# Fitting an antibody to a charged face of a sterol carrier protein

How does an antibody grip a surface rich in lysines and carboxylates? Water already solvates these groups well, so a new salt bridge or hydrogen bond may hardly repay the cost of displacing it. This site on a sterol carrier protein from Bacillales poses that problem across a set of strands and adjoining loops, with a few nonpolar side chains among the charges.

Target sequence: MTVKETIMTVVDKMNKDPEGIQGMNTVYQFDIYGVGNHQLHLKNDSAEYLEEEASEANCIIQMSEENFVKLLEGNLNPTTAFMTGKLKVKGDLSLAIKLQNLLDRYR

Starting antibody Fv: VH: QVQLVQSGAEVKKPGASVKVSCKASGYTSKISDVNWVRQAPGQGLEWMGEIQWNNGIAYYDEKFQGRVTMTRDTSISTAYMELSRLRSDDTAVYYCARETYKSTYTFAYWGQGTTVTVSS VL: DIQMTQSPSFLSASVGDRVTITCRASQSFDNRRAWYQQKPEKAPKRLIYKLSKLSSGVPSRFSGSGSGTEFTLTISSLQPEDFATYYCQQRGLETATFGQGTKLEIK

Co-folded model of the target and the binder:
Amino acid sequence: MTVKETIMTVVDKMNKDPEGIQGMNTVYQFDIYGVGNHQLHLKNDSAEYLEEEASEANCIIQMSEENFVKLLEGNLNPTTAFMTGKLKVKGDLSLAIKLQNLLDRYR
Amino acid sequence: QVQLVQSGAEVKKPGASVKVSCKASGYTSKISDVNWVRQAPGQGLEWMGEIQWNNGIAYYDEKFQGRVTMTRDTSISTAYMELSRLRSDDTAVYYCARETYKSTYTFAYWGQGTTVTVSS
Amino acid sequence: DIQMTQSPSFLSASVGDRVTITCRASQSFDNRRAWYQQKPEKAPKRLIYKLSKLSSGVPSRFSGSGSGTEFTLTISSLQPEDFATYYCQQRGLETATFGQGTKLEIK
Repeated sequence: MTVKETIMTVVDKMNKDPEGIQGMNTVYQFDIYGVGNHQLHLKNDSAEYLEEEASEANCIIQMSEENFVKLLEGNLNPTTAFMTGKLKVKGDLSLAIKLQNLLDRYR
Repeated sequence: QVQLVQSGAEVKKPGASVKVSCKASGYTSKISDVNWVRQAPGQGLEWMGEIQWNNGIAYYDEKFQGRVTMTRDTSISTAYMELSRLRSDDTAVYYCARETYKSTYTFAYWGQGTTVTVSS
Repeated sequence: DIQMTQSPSFLSASVGDRVTITCRASQSFDNRRAWYQQKPEKAPKRLIYKLSKLSSGVPSRFSGSGSGTEFTLTISSLQPEDFATYYCQQRGLETATFGQGTKLEIK
């Protein structure tokens, strides 16, 4: 699966059942080596995935394409990836923790 | 608005170790990971490695694996780079450089440099 | 590893000239490319980040562009203070690579 195909599965579920993202005003950025820098905008009780850097991000997640797909599929432990440097976080660390919970909910 | 101040110049003999410090001051909430870059006399910039500010995990360039250790103390906003088993070709200016959350991957702030001279 | 070739190694030019410095890499880039200026006995100073964004306080005569494996720094009208050594940079997840440098000298 491509990065886009995998993330759009999650985004579609968020938009079909937005309870888990209600009240958020957050821009996540995913810096995915081999693919590019993409953004997930969680605003107005909806989710939008952009294949560009459209605005300043509150939280940046940096990892390889392979590991990003595994993370989205639930096949990568995000805590272990963070501690081993396979996943880097820039910006608000509490938002990275929240993203983990969102993925658990919407995977 | 951020200043990085490094420890002073060092003169070492071959086989010794050196530990360089890099203390951040000013508006430090926006700065993130610490990178170490060296420059031998008359030469270009050479990246040595980085330490992730959040978790303390370091990545080293292959050339320095086994000889370099990078650490940080978040309570005093200070990073350290230690290079062991020094050789004459380790004579260089050693810089710390820091990223920001707004401009990750690139080095927005640079320390003044620390000259390390290795001679017998 | 990403290999980088910066050209030219030396550039002799006059005040008012337009100059271009080029970096080529062995692999595709994200938009996390940067340019640094270094004067003798000084630390480098970042000029350009995210391929084309000017750092604070950098004059608009500096610009960055590029696509694929090639990116450039352009100085549209050289000033006396622009005579320095210039370095490009690209960064992967676990590595950073500088070009070998371009010394820009007054003709």

Numbering is sequential along each chain and follows no antibody convention. Each variant is built on, and compared with, the best design so far, called the reference. Every structure and outcome here comes from computer prediction, with nothing measured at the bench.

## 1. Heavy-chain Y101W

Heavy-chain Y101W, in CDR-H3, is predicted to be beneficial. The tyrosine rests against target K90 and G91, and tryptophan keeps both contacts while also reaching target N58. The larger ring probably helps by covering more surface without adding a charge. This variant becomes the reference.

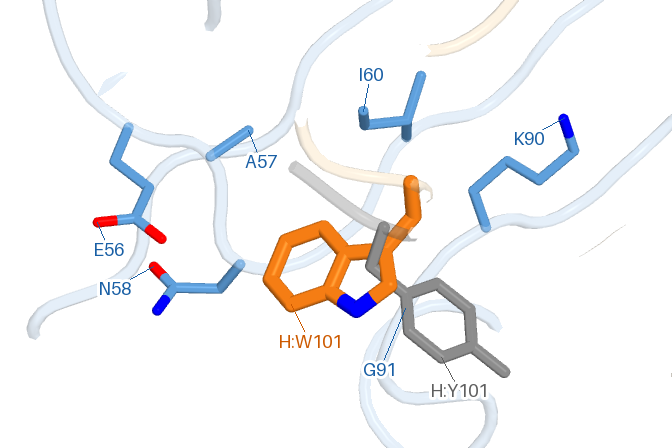
Heavy-chain Y101W, with the old side chain in gray, the new one in orange, and target residues including N58, K90 and G91 in blue. Here and below, any dashes link polar atoms that lie close in one sampled model; the discussion ignores those that don't recur across predictions.

## 2. Heavy-chain K30R

Predicted affinity is essentially unchanged by heavy-chain K30R in CDR-H1. Lysine and arginine each form a salt bridge with target E56, so either cation seems to serve. Heavy-chain W101 loses its contact with target N58 at no evident cost. The reference keeps lysine.

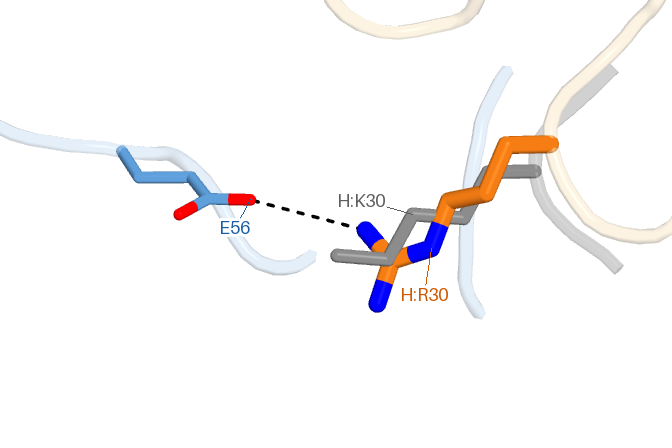
Heavy-chain K30R beside target E56.

## 3. Heavy-chain Y59R

In CDR-H2, heavy-chain Y59R is predicted to be neutral. Tyrosine lies against target G85 and hydrogen-bonds to its backbone. Arginine bonds to the backbone of target T84 instead, and heavy-chain I57 also loses touch with target G85. One long side chain able to donate a hydrogen bond apparently stands in for another. Tyrosine stays.

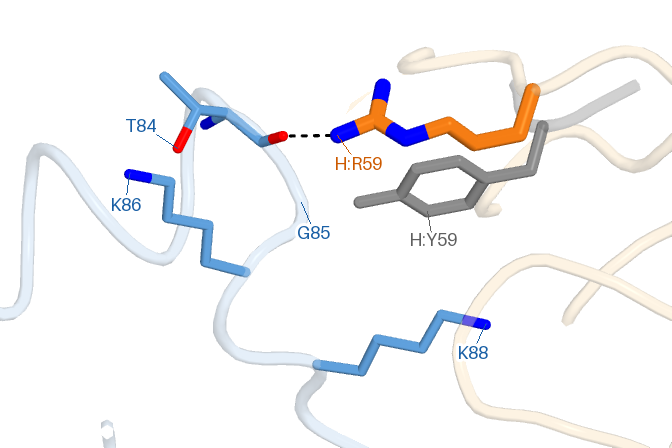
Heavy-chain Y59R with target T84, G85, K86 and K88.

## 4. Heavy-chain T104N

The CDR-H3 replacement heavy-chain T104N is expected to reduce affinity. Threonine both hydrogen-bonds to target Q62 and sits against target K90, whereas asparagine bonds to target D31. Light-chain L93 gains contact with target S64, but the new interactions seem a poor trade for threonine's mix of hydrogen bonding and packing. The replacement is dropped.

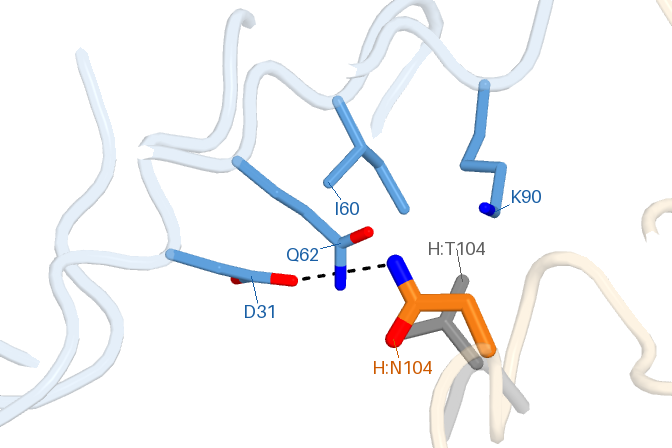
Heavy-chain T104N among target D31, I60, Q62 and K90.

## 5. Light-chain L93I

Light-chain L93I, in CDR-L3, is predicted to weaken binding. Leucine nestles among target Y33, Q62, M63 and K88. Isoleucine preserves the backbone hydrogen bond to target K88, but its packing shifts to target Y33, M63 and S64. Elsewhere, heavy-chain Y59 gains a bond to the backbone of target K86, and heavy-chain W101 leaves target N58. Because the two side chains are isomers, shape is the likely cause. Leucine is retained.

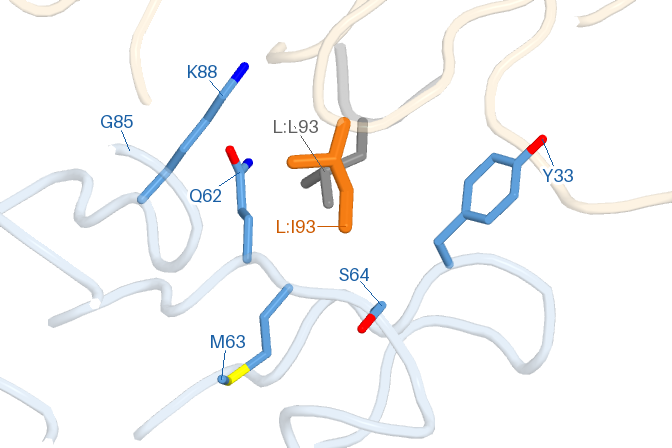
Light-chain L93I with target Y33, Q62, M63, S64 and K88.

## 6. Light-chain D30L

Predicted affinity is lower with light-chain D30L in CDR-L1. Aspartate only grazes target G36, and leucine finds no lasting partner. Meanwhile, light-chain L93 loses its packing against target Q62 and K88, which suggests an indirect effect on how the light-chain loops sit. The reference is unchanged.

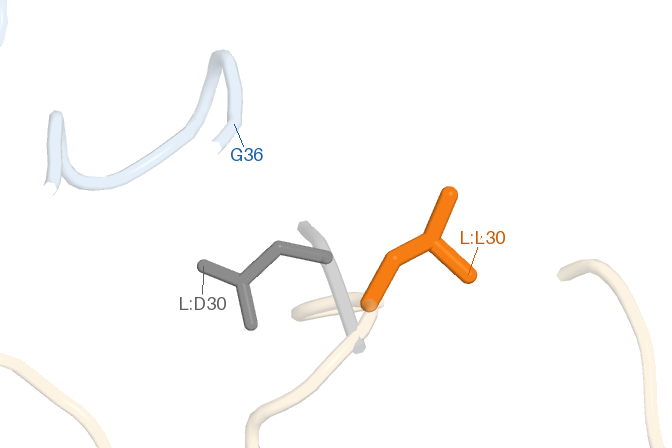
Light-chain D30L near target G36.

## 7. Heavy-chain E99D

Heavy-chain E99D, in CDR-H3, is expected to leave affinity about where it is. Glutamate forms a salt bridge with target K90, while aspartate, a methylene shorter, makes no stable contact. This ion pair may be worth little more than the hydration given up to form it. Glutamate stays.

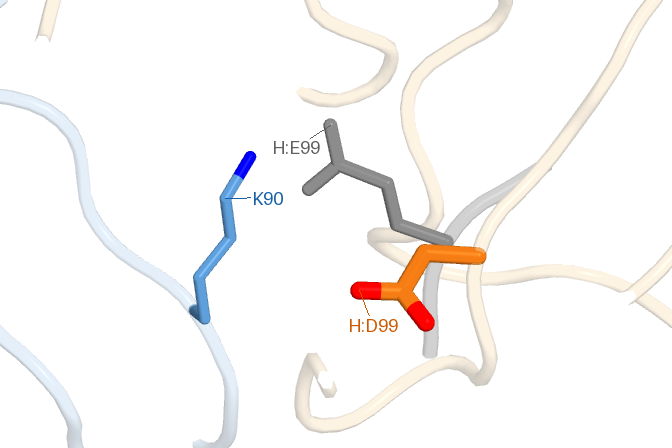
Heavy-chain E99D and target K90.

## 8. Heavy-chain T104H

Heavy-chain T104H is predicted to be deleterious. Threonine's hydrogen bond to target Q62 and its packing against target K90 give way to glancing contacts with target Q29, E53 and I60. Taken with the asparagine variant, this suggests that larger polar groups fit poorly here. The reference keeps threonine.

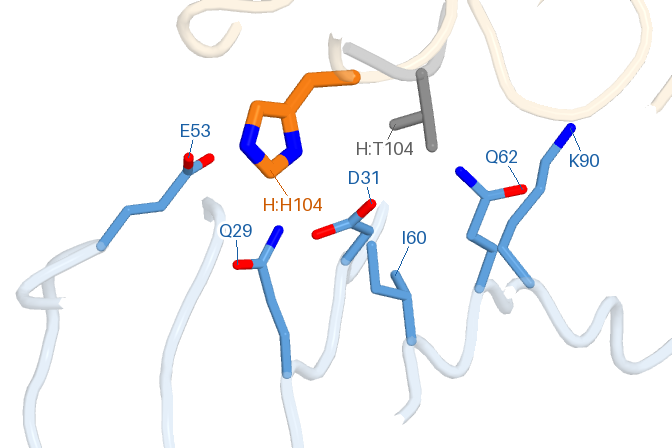
Heavy-chain T104H with target Q29, E53, I60, Q62 and K90.

## 9. Heavy-chain D33Q

In CDR-H1, heavy-chain D33Q is predicted to weaken binding. Aspartate's salt bridge with target K90 disappears, and glutamine merely brushes target K88 and K90. Heavy-chain I57 also loses contact with target G85, as does light-chain R32 with target Y33. The cost could come from the missing charge or from accommodating a longer side chain. The replacement is not kept.

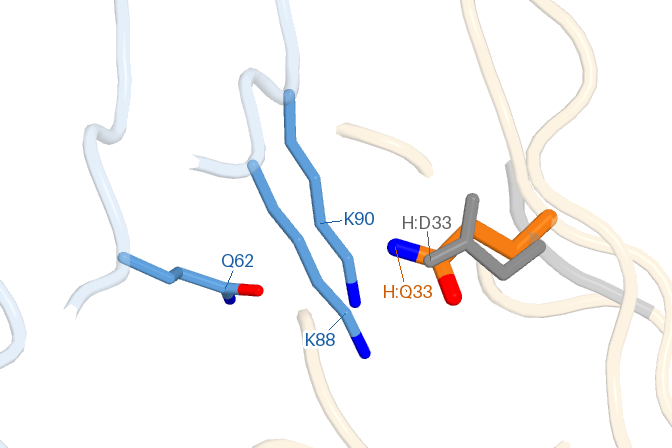
Heavy-chain D33Q near target Q62, K88 and K90.

## 10. Heavy-chain D33S

Predicted affinity is higher with heavy-chain D33S. Serine also gives up the salt bridge to target K90, which it scarcely reaches. Heavy-chain E99 loses its own bridge to that lysine, while heavy-chain Q52 gains a hydrogen bond to it.

Glutamine and serine both remove the charge yet have opposite outcomes, so size probably matters more here. A small residue may let the lysine and its neighbors settle more comfortably. This variant becomes the reference, carrying heavy-chain D33S and Y101W.

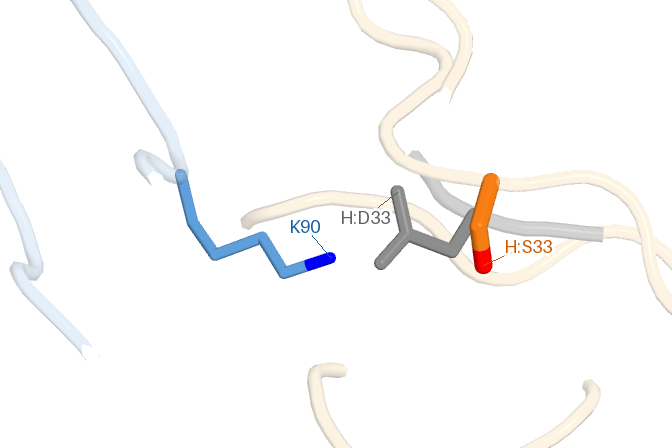
Heavy-chain D33S beside target K90.

## 11. Light-chain L93I

On this reference, light-chain L93I is expected to reduce affinity sharply. Isoleucine retains leucine's packing with target Y33, M63 and K88, along with the backbone hydrogen bond to that lysine. It loses target Q62, which heavy-chain Y105 now engages through packing and a hydrogen bond. The direction agrees with variant 5, but these modest changes do not explain the size of the penalty. Leucine stays.

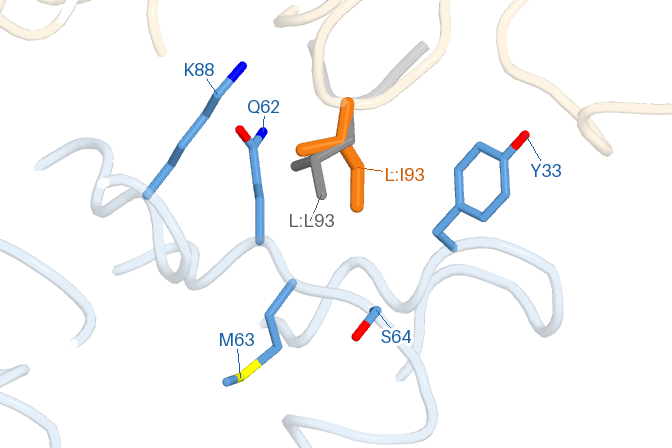
Light-chain L93I among target Y33, Q62, M63, S64 and K88.

## 12. Light-chain E94F

Light-chain E94F, in CDR-L3, is predicted to strengthen binding. Glutamate makes only marginal contact with target G85 and K88, whereas phenylalanine packs against both. A lysine has a hydrocarbon stem and a glycine leaves its backbone accessible, so together they plausibly suit a flat ring better than a carboxylate that forms no salt bridge.

The antibody also shifts on the target. Heavy-chain Y27 and S29 gain hydrogen bonds to target E56, and heavy-chain I31 meets target C59. Heavy-chain S32 leaves target K90, and heavy-chain Q52 loses its packing with target K88 and its bond to target K90. The gain may therefore extend beyond the ring itself. The replacement joins the reference.

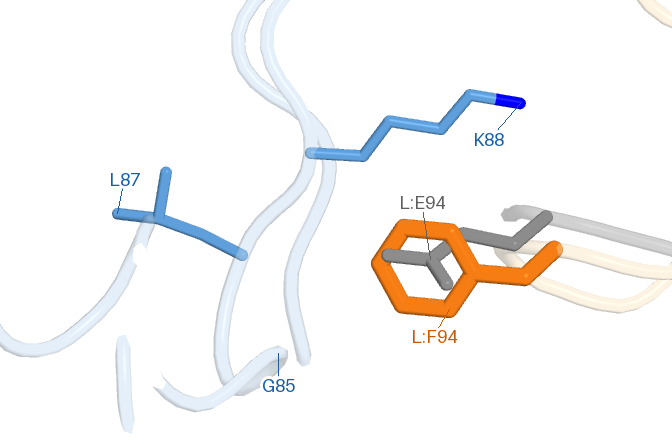
Light-chain E94F with target G85, L87 and K88, the old binder superimposed on the new pose.

## 13. Heavy-chain Y59T

Heavy-chain Y59T lowers predicted affinity. Tyrosine now leans on target K88, while threonine has no persistent contact. The pose moves, breaking the new contacts of heavy-chain Y27, S29 and I31. In exchange, heavy-chain Q52 meets target K88, and heavy-chain N54 engages target F82 and the backbone of target V89. Since arginine is tolerated on an earlier reference, reach may be what threonine lacks. Tyrosine is retained.

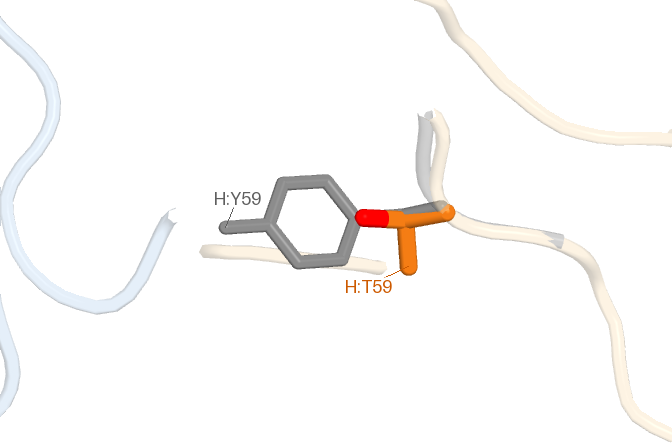
Heavy-chain Y59T, with the old binder superimposed on the new pose and no target residue near enough to draw.

## 14. Heavy-chain E50R

Heavy-chain E50R, in CDR-H2, is predicted to be strongly deleterious. Glutamate forms a salt bridge with target K88. With arginine, the antibody cannot be placed reliably, so its new contacts are unknown. A bulky cation facing a lysine is a likely cause, although repulsion, crowding and loss of the bridge cannot be separated. The reference keeps glutamate.

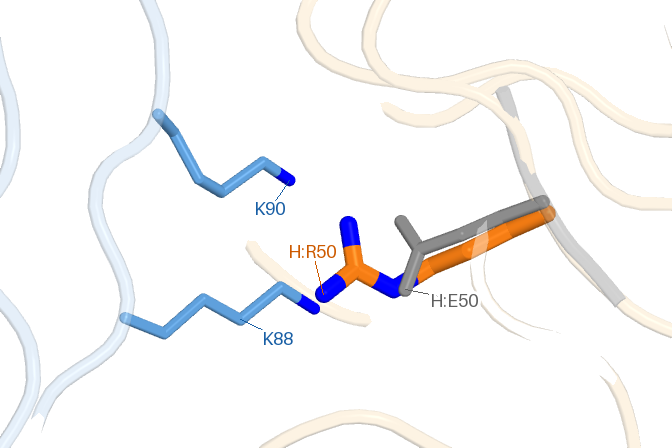
Heavy-chain E50R with target K88 and K90, the variant superimposed on the earlier design's pose.

## 15. Light-chain R32M

The CDR-L1 replacement light-chain R32M is predicted to be neutral. Arginine lies against target Y33 and hydrogen-bonds to it, while methionine preserves only the packing. Light-chain L93 loses its backbone bond to the same tyrosine, and heavy-chain T104 gains contact with target I60. Covering the ring may matter more than bonding to it. Arginine stays.

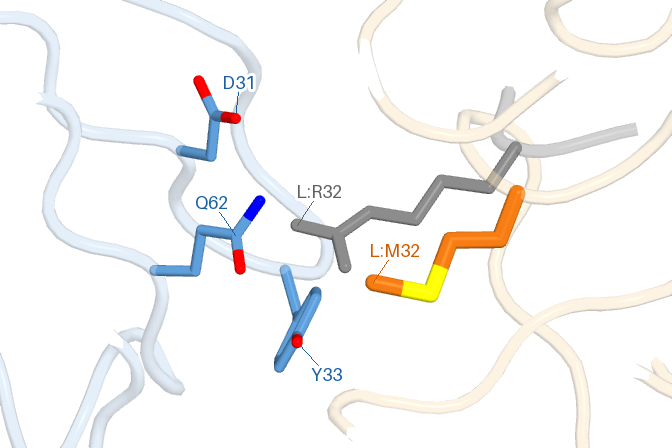
Light-chain R32M near target D31, Y33 and Q62.

## 16. Light-chain R32K

Little change in affinity is expected from light-chain R32K. Lysine keeps arginine's packing against target Y33 but hydrogen-bonds to target N37 instead. Light-chain L93 again loses its backbone bond to target Y33. Arginine, methionine and lysine all offer a long, flexible side chain, which may be sufficient here. The reference is unchanged.

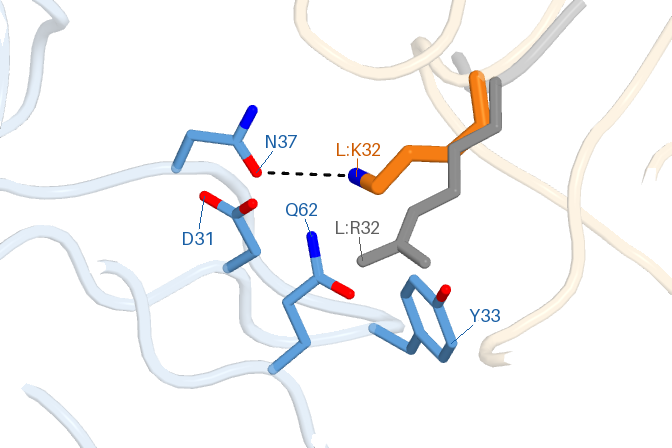
Light-chain R32K with target D31, Y33, N37 and Q62.

## 17. Light-chain D30R

Light-chain D30R is predicted to weaken binding. Aspartate skims target I32, Y33 and G34, while arginine holds no steady contact. The antibody shifts, restoring the contacts of heavy-chain S32 and Q52 lost in variant 12 and giving up those of heavy-chain Y27, S29 and I31. As both leucine and arginine fare worse, aspartate may help position its loop, though its faint contacts do not establish this. It is retained.

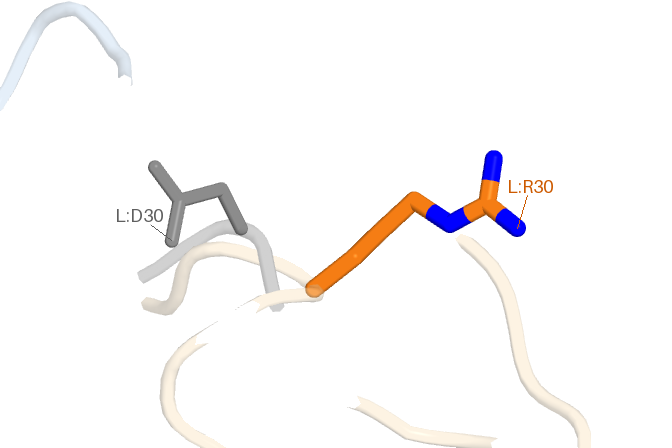
Light-chain D30R, with the old binder superimposed on the new pose and no target residue within drawing range.

## 18. Light-chain L93T

Predicted affinity is about the same with light-chain L93T. Leucine packs against target Y33 and Q62, and its backbone bonds to target Y33 and K88. Threonine keeps the backbone bond to the lysine, packs against it, and hydrogen-bonds to the tyrosine. Like isoleucine, threonine is beta-branched and loses target Q62, so neither feature is always costly. Its hydroxyl may compensate, or the altered pose may be more tolerant. Leucine stays.

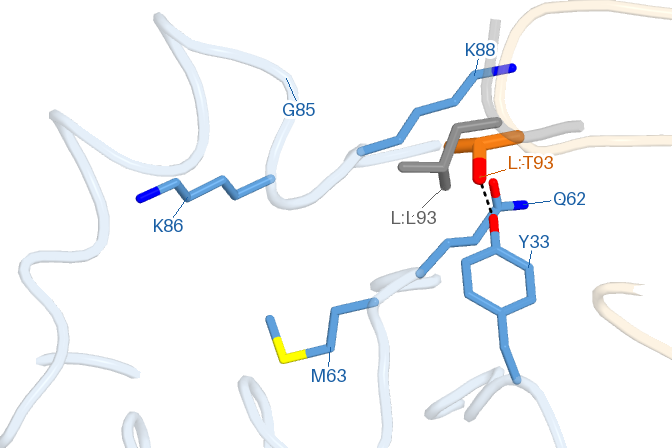
Light-chain L93T among target Y33, Q62, M63 and K88.

## The resulting design

The best design is variant 12, which combines heavy-chain D33S and Y101W with light-chain E94F. Its predicted affinity is much higher than that of the starting antibody, and its interface is modelled with confidence.

Final sequence: VH: QVQLVQSGAEVKKPGASVKVSCKASGYTSKISSVNWVRQAPGQGLEWMGEIQWNNGIAYYDEKFQGRVTMTRDTSISTAYMELSRLRSDDTAVYYCARETWKSTYTFAYWGQGTTVTVSS VL: DIQMTQSPSFLSASVGDRVTITCRASQSFDNRRAWYQQKPEKAPKRLIYKLSKLSSGVPSRFSGSGSGTEFTLTISSLQPEDFATYYCQQRGLFTATFGQGTKLEIK

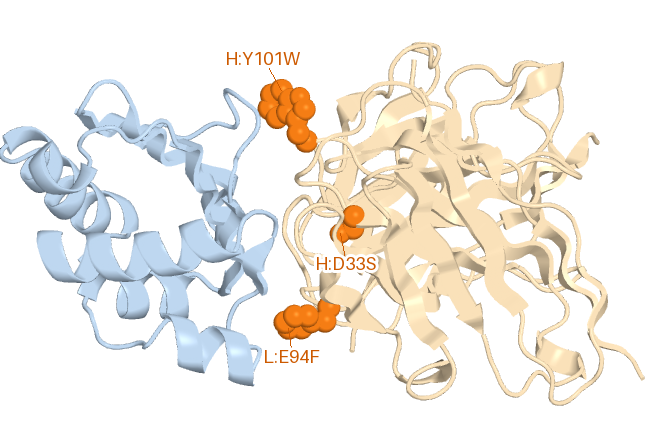
The whole final complex, with the target in pale blue, the binder in pale orange, and side chains that differ from the start as orange spheres.

## What this target wants from a binder

The predictions favor surrounding target K88 with both an opposite charge and aromatic surface: an acid at heavy-chain 50, tyrosine at heavy-chain 59 and phenylalanine at light-chain 94. Target K90 seems less dependent on charge pairing. Small, neutral serine is preferred at heavy-chain 33, and the salt bridge from heavy-chain E99, although present in the final model, appears dispensable on an earlier reference.

Around these lysines, the predictions favor compact threonine at heavy-chain 104 and tryptophan at heavy-chain 101, which ends up against target A54, S55 and E56. Heavy-chain Y27 and S29 also bond to target E56, though neither is tested by replacement. Near target Y33, a long side chain suits light-chain 32, leucine or threonine suits light-chain 93, and aspartate is preferred at light-chain 30 despite its slight contact.

The replacements to avoid most, by predicted affinity, are arginine at heavy-chain 50 and isoleucine at light-chain 93. The predictions also disfavor glutamine at heavy-chain 33, threonine at heavy-chain 59, asparagine or histidine at heavy-chain 104, and leucine or arginine at light-chain 30.